# Design review: a minibinder against shikimate kinase

## The starting design

The target was shikimate kinase from Actinomycetota, an enzyme of the pathway that supplies aromatic amino acids.

Target sequence: MSGHAAVLVTGMSGVGKSTTLCGLAKRGYVTVDTDDGDWIEVVDGEPLWREPLIDALLSQRRDAPLFVQGTVANQWRFYDRFDAVVLLTAPTDVVLDRLRLRTNNPFGKSADERARILADIAEVEPLLRQSATHEIDTTRPLPEVIDVLVGIAETAV

Starting binder sequence: SAEEYEEALAAFRELRAALMEIVEAAGGEEGERLNKLVMNLMFELFVYIARQYGSEEWRKLFR

The predicted pose of the binder on its target:
């Protein structure tokens, strides 16, 4: 009964977190998108999880797997509360293209800007990877990505 | 500014290198525990630096 997994789905903006979570929800899985609603407090311009709310969410008894999505500075404080921490990744050119399509010309202004963004991704993504329990490439078909996530939840203790 | 961002990143990299020396010296199970802690703290610090000193476009990489 309370043995159902809590799975964190995390990654850089543009890797497909929201699309993947939406697909999980459409299959009837319990999902929480922490970018929506009241999960975030902003401290000195930094969006952070409201820790008491995340604690309460993860402390609830579950009758099904829970998939939580988010990428915030303080998320690491809860990694040991998740049965799996799944890093979604995509090649950096794919990430930049996806971000460009979502916004008016944010990453295509100069080669220097693109190089800095790529360097920043290269700096930070390994930090996320170090603590992740699993990694999924989101250039794979969405149904396959979702199948892998479900399998991770089913095999986590 | 861009200049302040590069200065902060230089300091960030120096700090990470110093902390990783401590991690390597500890070794074994303790070294692995410290490594995860250091990487998590460095993630938090990097996100802070990017928001305080980075361009608006770089801030979007973390939401």

All structures and binding outcomes described here were predicted by computer, and none was measured.

The binder had 63 residues in three helices. Helix 2 made the most extensive contact: its Phe43 sat among target Ala73, Val124, Leu127 and Leu128, while its Leu37, Asn40, Leu41 and Glu44 gathered around target Trp76. Helix 1 faced the acidic target residues Asp120 and Glu123. Helix 3 lay against target Arg116, Ile117 and Ile121 and reached the target loop carrying Met12 and Ser13.

Each design carried one binder mutation and was compared with the template, meaning the best design up to that point.

## The flanking helices

L9S put a small polar side chain in helix 1, where Leu9 had only grazed target Asp120. Predicted binding was essentially unchanged, and the template stayed. Ser9 made no lasting contact. Elsewhere, binder Arg13 lost its salt bridge to target Glu123, binder Arg63 lost its backbone hydrogen bond to target Ser13, and binder Leu61 reached target Met12. The leucine at position 9 apparently contributed little.

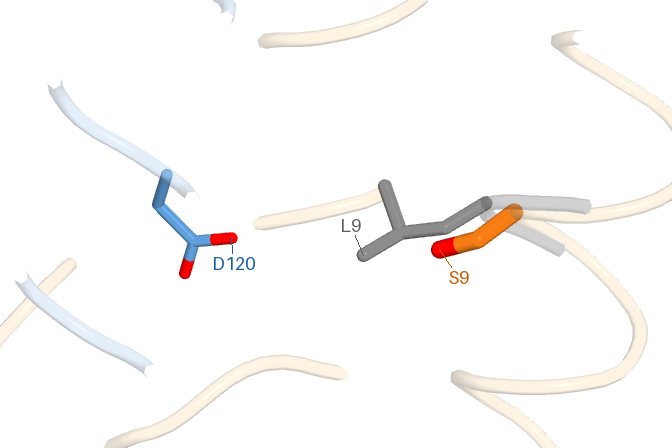
L9S beside target Asp120, with the old side chain in gray, the new one in orange and target residues in blue. These views use one predicted model apiece and draw its polar contacts as dashes; only those that persist from model to model count as bonds in the text.

L61N replaced a helix 3 leucine that rested against target Ile117 and Ile121 and shared a backbone hydrogen bond with target Ser13. The design was a far poorer predicted binder and was dropped. It could not be placed reliably on the target, so its contacts were unknown. A polar amide was probably ill suited to covering two isoleucines.

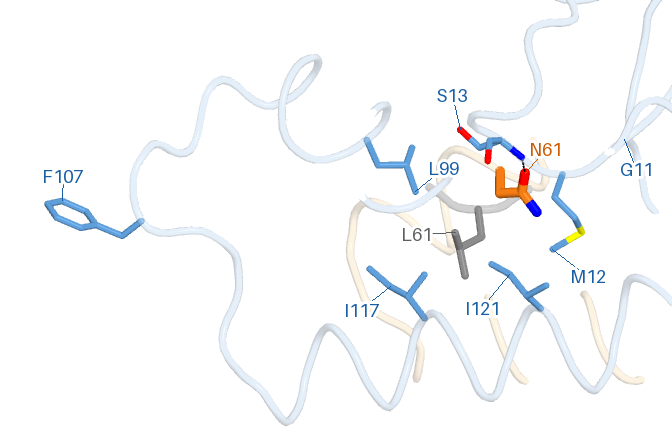
L61N with target Met12, Ser13, Ile117, Ile121 and their neighbors.

## The central face around target Trp76, Ala73 and Glu123

N40M exchanged an amide for a flexible nonpolar chain in helix 2, where Asn40 touched target Trp76 and Tyr79 and hydrogen-bonded to target Ser131. The mutation was predicted to impair binding and was not kept. No dependable pose emerged, but methionine cannot reproduce the amide's hydrogen bonding, which may explain the loss.

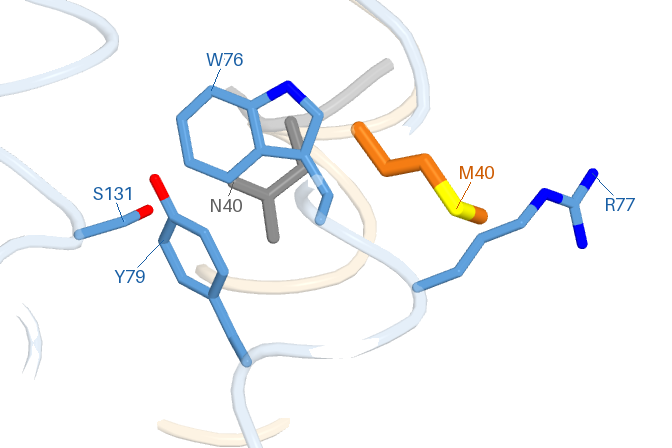
N40M near target Trp76, Arg77, Tyr79 and Ser131.

E44I changed the glutamate one turn along, which contacted target Ala73, hydrogen-bonded to Trp76 and formed a salt bridge with Arg77. This was computed to be unfavorable, so Glu44 remained. The variant's placement was uncertain. Isoleucine can make neither polar interaction, and its added hydrophobicity presumably did not compensate.

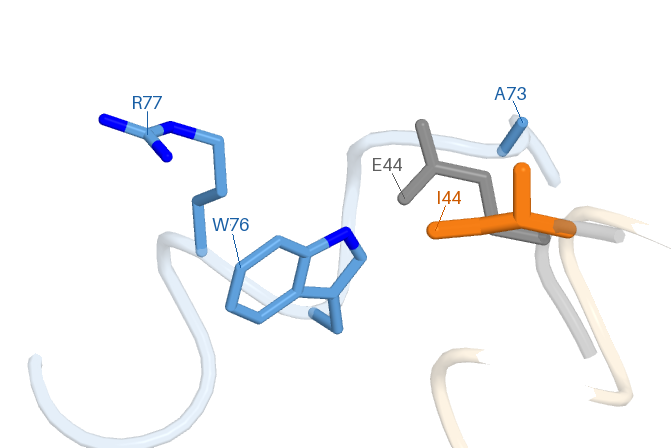
E44I facing target Ala73, Trp76 and Arg77.

V47N introduced an amide where Val47, also in helix 2, met target Ala73. The design was predicted to bind much more weakly and was set aside. Without a trustworthy pose, the likely explanation was chemical: burying an amide strips it of water, and an alanine methyl group offers no hydrogen bond in return.

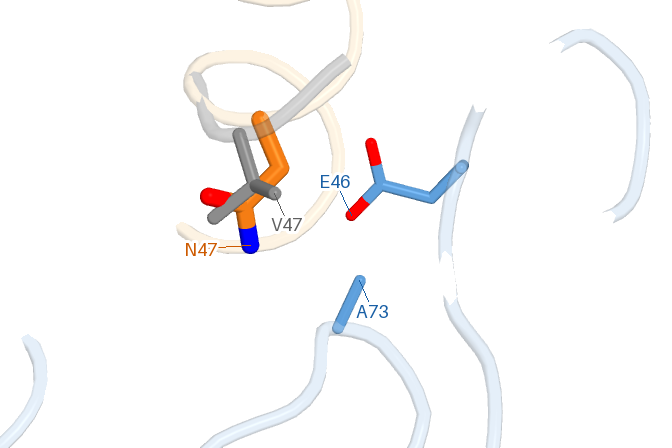
V47N alongside target Glu46 and Ala73.

F12D put a carboxylate in helix 1 in place of a ring that lay against target Glu123. It was inferior by the score, and the template kept Phe12. The binding geometry was unresolved, although lost packing and repulsion between the two acids were both plausible causes.

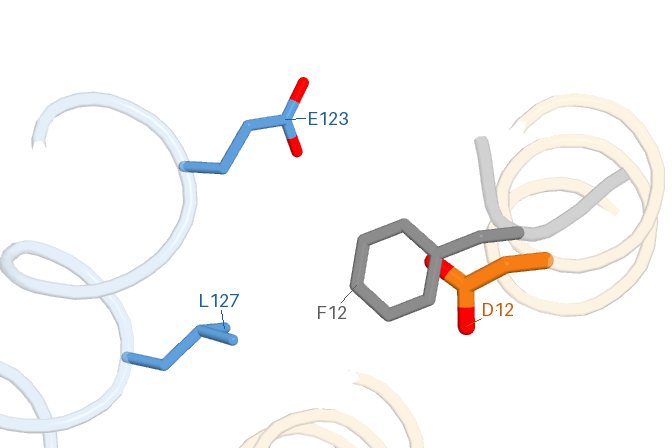
F12D near target Glu123 and Leu127.

## The patch around target Leu127

F43D replaced the helix 2 phenylalanine nestled among target Ala73, Val124, Leu127 and Leu128. The mutation was computed to be strongly unfavorable and was discarded. No reliable complex was obtained. Aspartate would probably leave much of this hydrophobic site empty while bringing an unpaired charge into it.

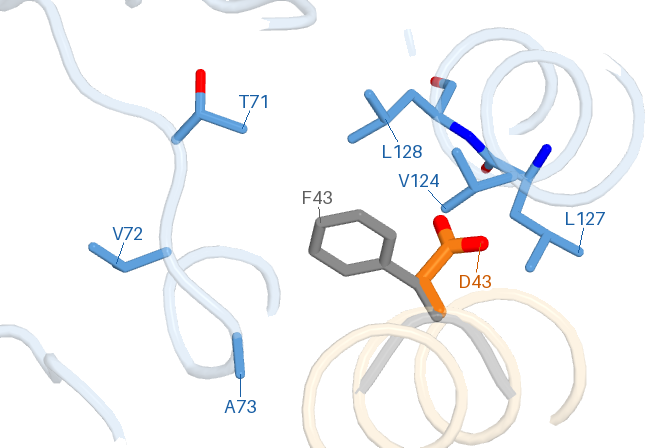
F43D, laid onto the template's pose, among target Ala73, Val124, Leu127, Leu128 and nearby residues.

M39H changed a helix 2 methionine that leaned on target Gln130. This design was a better predicted binder and became the template. His39 kept that contact and also touched target Leu127, although binder Arg16 lost its salt bridge to target Glu123 and binder Arg63 its backbone hydrogen bond to target Ser13. A flat, partly polar ring may suit the border between a leucine and a glutamine.

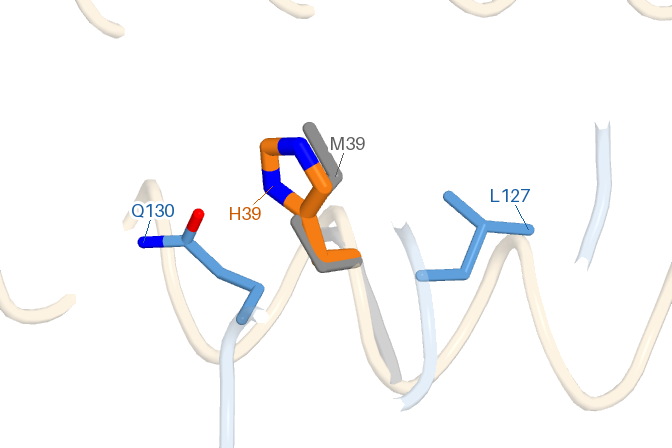
M39H against target Leu127 and Gln130.

## The far half of helix 2 and the binder's tail

R51Y, made with His39 in place, replaced an arginine that lay on target Glu46 and Pro47 and formed a salt bridge with that glutamate. It was predicted to improve binding and was carried forward. Tyr51 covered the same two residues without the salt bridge. A rigid aromatic ring may fit against proline better than a flexible arginine does, though the contacts alone did not explain the gain.

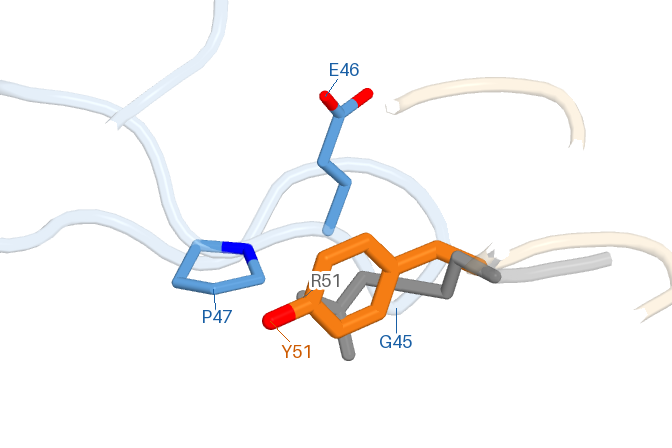
R51Y beside target Gly45, Glu46 and Pro47.

F46Y added a hydroxyl to the helix 2 ring that spanned target Asp120, Glu123 and Val124. The design was about level by the score and was not adopted. Tyr46 retained the packing and hydrogen-bonded to target Asp120. Other contacts shifted both ways: binder Tyr5 reached target Arg116, for example, while binder Phe12 left target Glu123. The new bond may only have repaid the cost of taking the hydroxyl out of water.

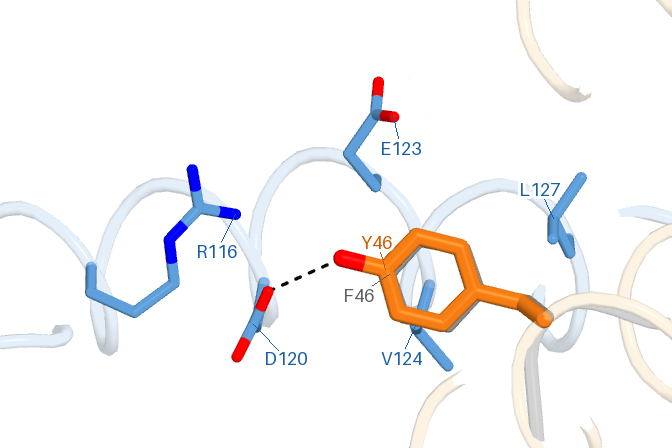
F46Y with target Arg116, Asp120, Glu123, Val124 and Leu127.

R63K altered the binder's last residue, which in this template only brushed target Ser13, Lys17, Asp35 and Pro47. The computed effect was neutral, and Arg63 stayed. Lys63 hydrogen-bonded to target Ser13 through its backbone, which suggested little dependence on which basic side chain was present.

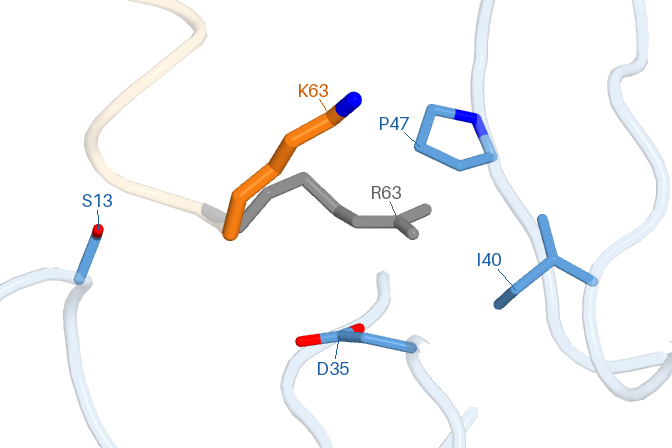
R63K near target Ser13, Asp35, Ile40 and Pro47.

## Helix 2 opposite target Ser131 and Val72

N40M was next made on the template carrying M39H+R51Y, where Asn40 still touched target Trp76 and Tyr79 and hydrogen-bonded to Ser131. It was a much poorer predicted binder and was rejected. Met40 lay against all three residues, but the hydrogen bond was gone. Both designs with this mutation thus pointed to a polar interaction that packing could not replace.

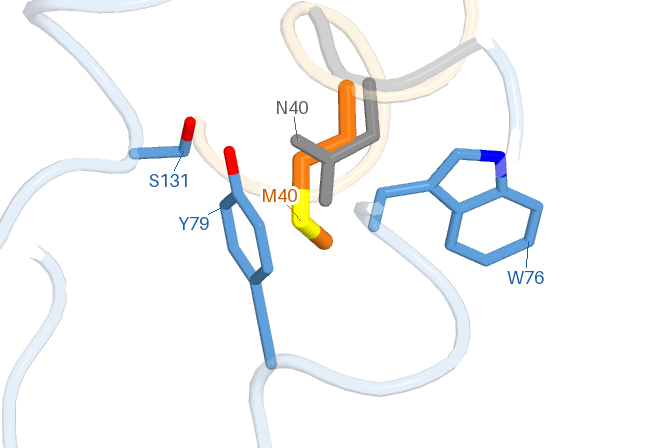
N40M among target Trp76, Tyr79 and Ser131.

V47M lengthened the nonpolar side chain resting on target Ala73. Predicted binding hardly moved, so the valine remained. Met47 reached target Val72 as well as Ala73. Taken with V47N, this suggested that the position needed nonpolar character but allowed some variation in size.

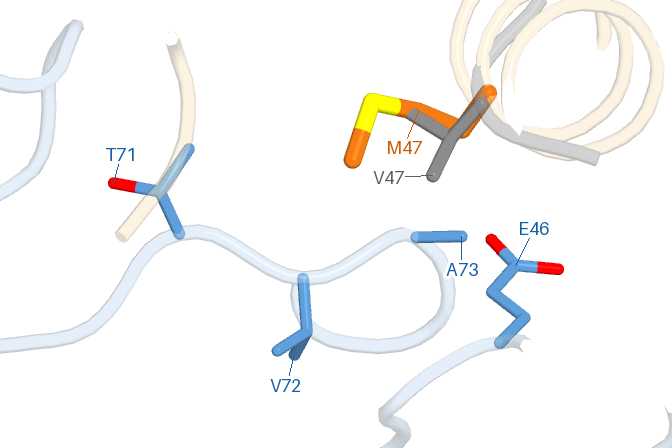
V47M beside target Glu46, Thr71, Val72 and Ala73.

## The target loops at the rim

K60Q removed a charge from helix 3, where Lys60 touched target Phe107 and hydrogen-bonded through its backbone to target Ser13. The design was comparable by the score, and the template was unchanged. Gln60 kept the backbone bond and lost the contact with Phe107, which therefore seemed dispensable.

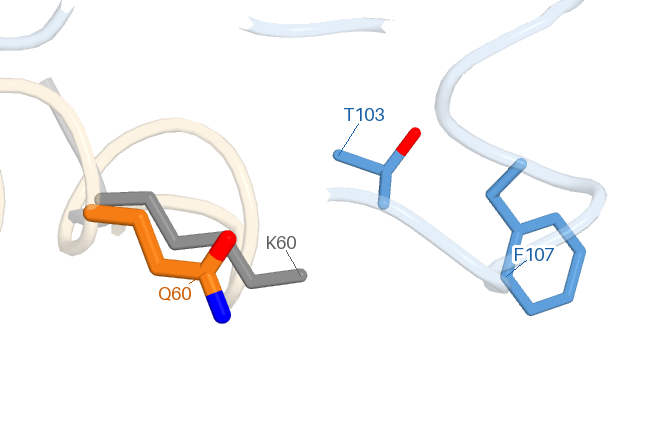
K60Q near target Thr103 and Phe107.

Q52R placed a positive charge in helix 2, where Gln52 hydrogen-bonded to the backbone of target Asp44. It was predicted neither to improve nor to impair binding and was not retained. Arg52 found no steady partner despite the nearby acid. The original bond was probably worth little.

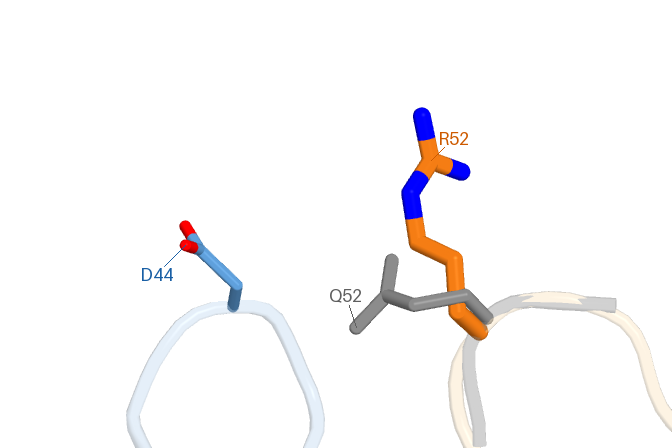
Q52R beside target Asp44.

## Around target Asp120

W58T swapped a bulky helix 3 tryptophan, which in this template lay against target Asp120, for a small hydroxyl-bearing residue. The design was predicted to bind far more tightly and became the template. Thr58 kept the contact and added a hydrogen bond to Asp120, while binder Glu57 came to rest on target Ile117. Threonine likely gave the carboxylate a better partner, and its smaller size may have let helix 3 settle more comfortably.

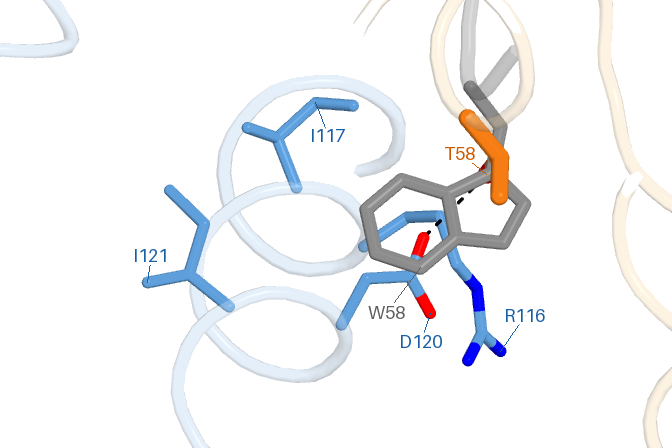
W58T with target Arg116, Ile117, Asp120 and Ile121.

F46Y was then made with Thr58 present and Phe46 still spanning target Asp120, Glu123 and Val124. It was again computed to be neutral, and phenylalanine stayed. Tyr46 kept those contacts and hydrogen-bonded to Asp120, while binder Leu61 added contacts with target Met12 and Asp120. On both templates, then, an extra hydrogen bond from this position brought no evident predicted benefit.

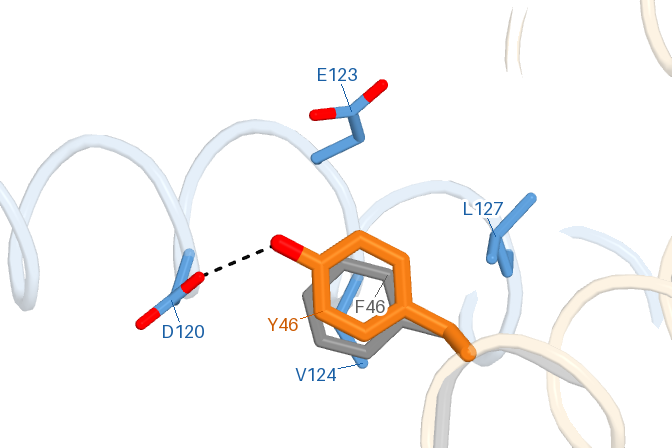
F46Y facing target Asp120, Glu123, Val124 and Leu127.

## The whole interface

The best design was M39H+R51Y+W58T. It was a far better predicted binder than the start, and its interface was modelled with confidence.

Final binder sequence: SAEEYEEALAAFRELRAALMEIVEAAGGEEGERLNKLVHNLMFELFVYIAYQYGSEETRKLFR

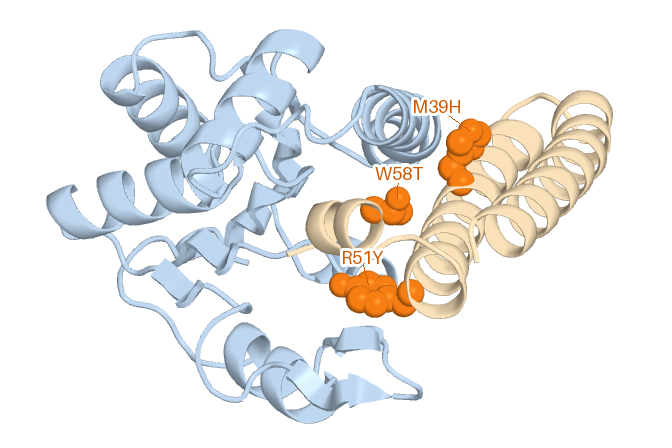
The final complex, with the target in pale blue, the binder in pale orange and the side chains of M39H+R51Y+W58T as orange spheres.

The predictions favored a nonpolar core: binder Phe43 in the site formed by target Val72, Ala73, Val124, Leu127 and Leu128, valine or methionine at binder position 47 over target Ala73, and binder Leu61 on target Ile117 and Ile121. Beside that core they favored matched polar groups, with binder Asn40 bonding to target Ser131 and binder Glu44 to target Trp76 and Arg77.

Around the edges, the predictions preferred rings at binder positions 12, 39 and 51, and a small hydrogen-bonding threonine over tryptophan at position 58, opposite target Asp120. Binder positions 9, 46, 52, 60 and 63 tolerated the mutations tried without predicted gain. The changes to avoid, by these predictions, were an acid or amide in the nonpolar core, an acid facing target Glu123, and nonpolar replacements for binder Asn40 or Glu44.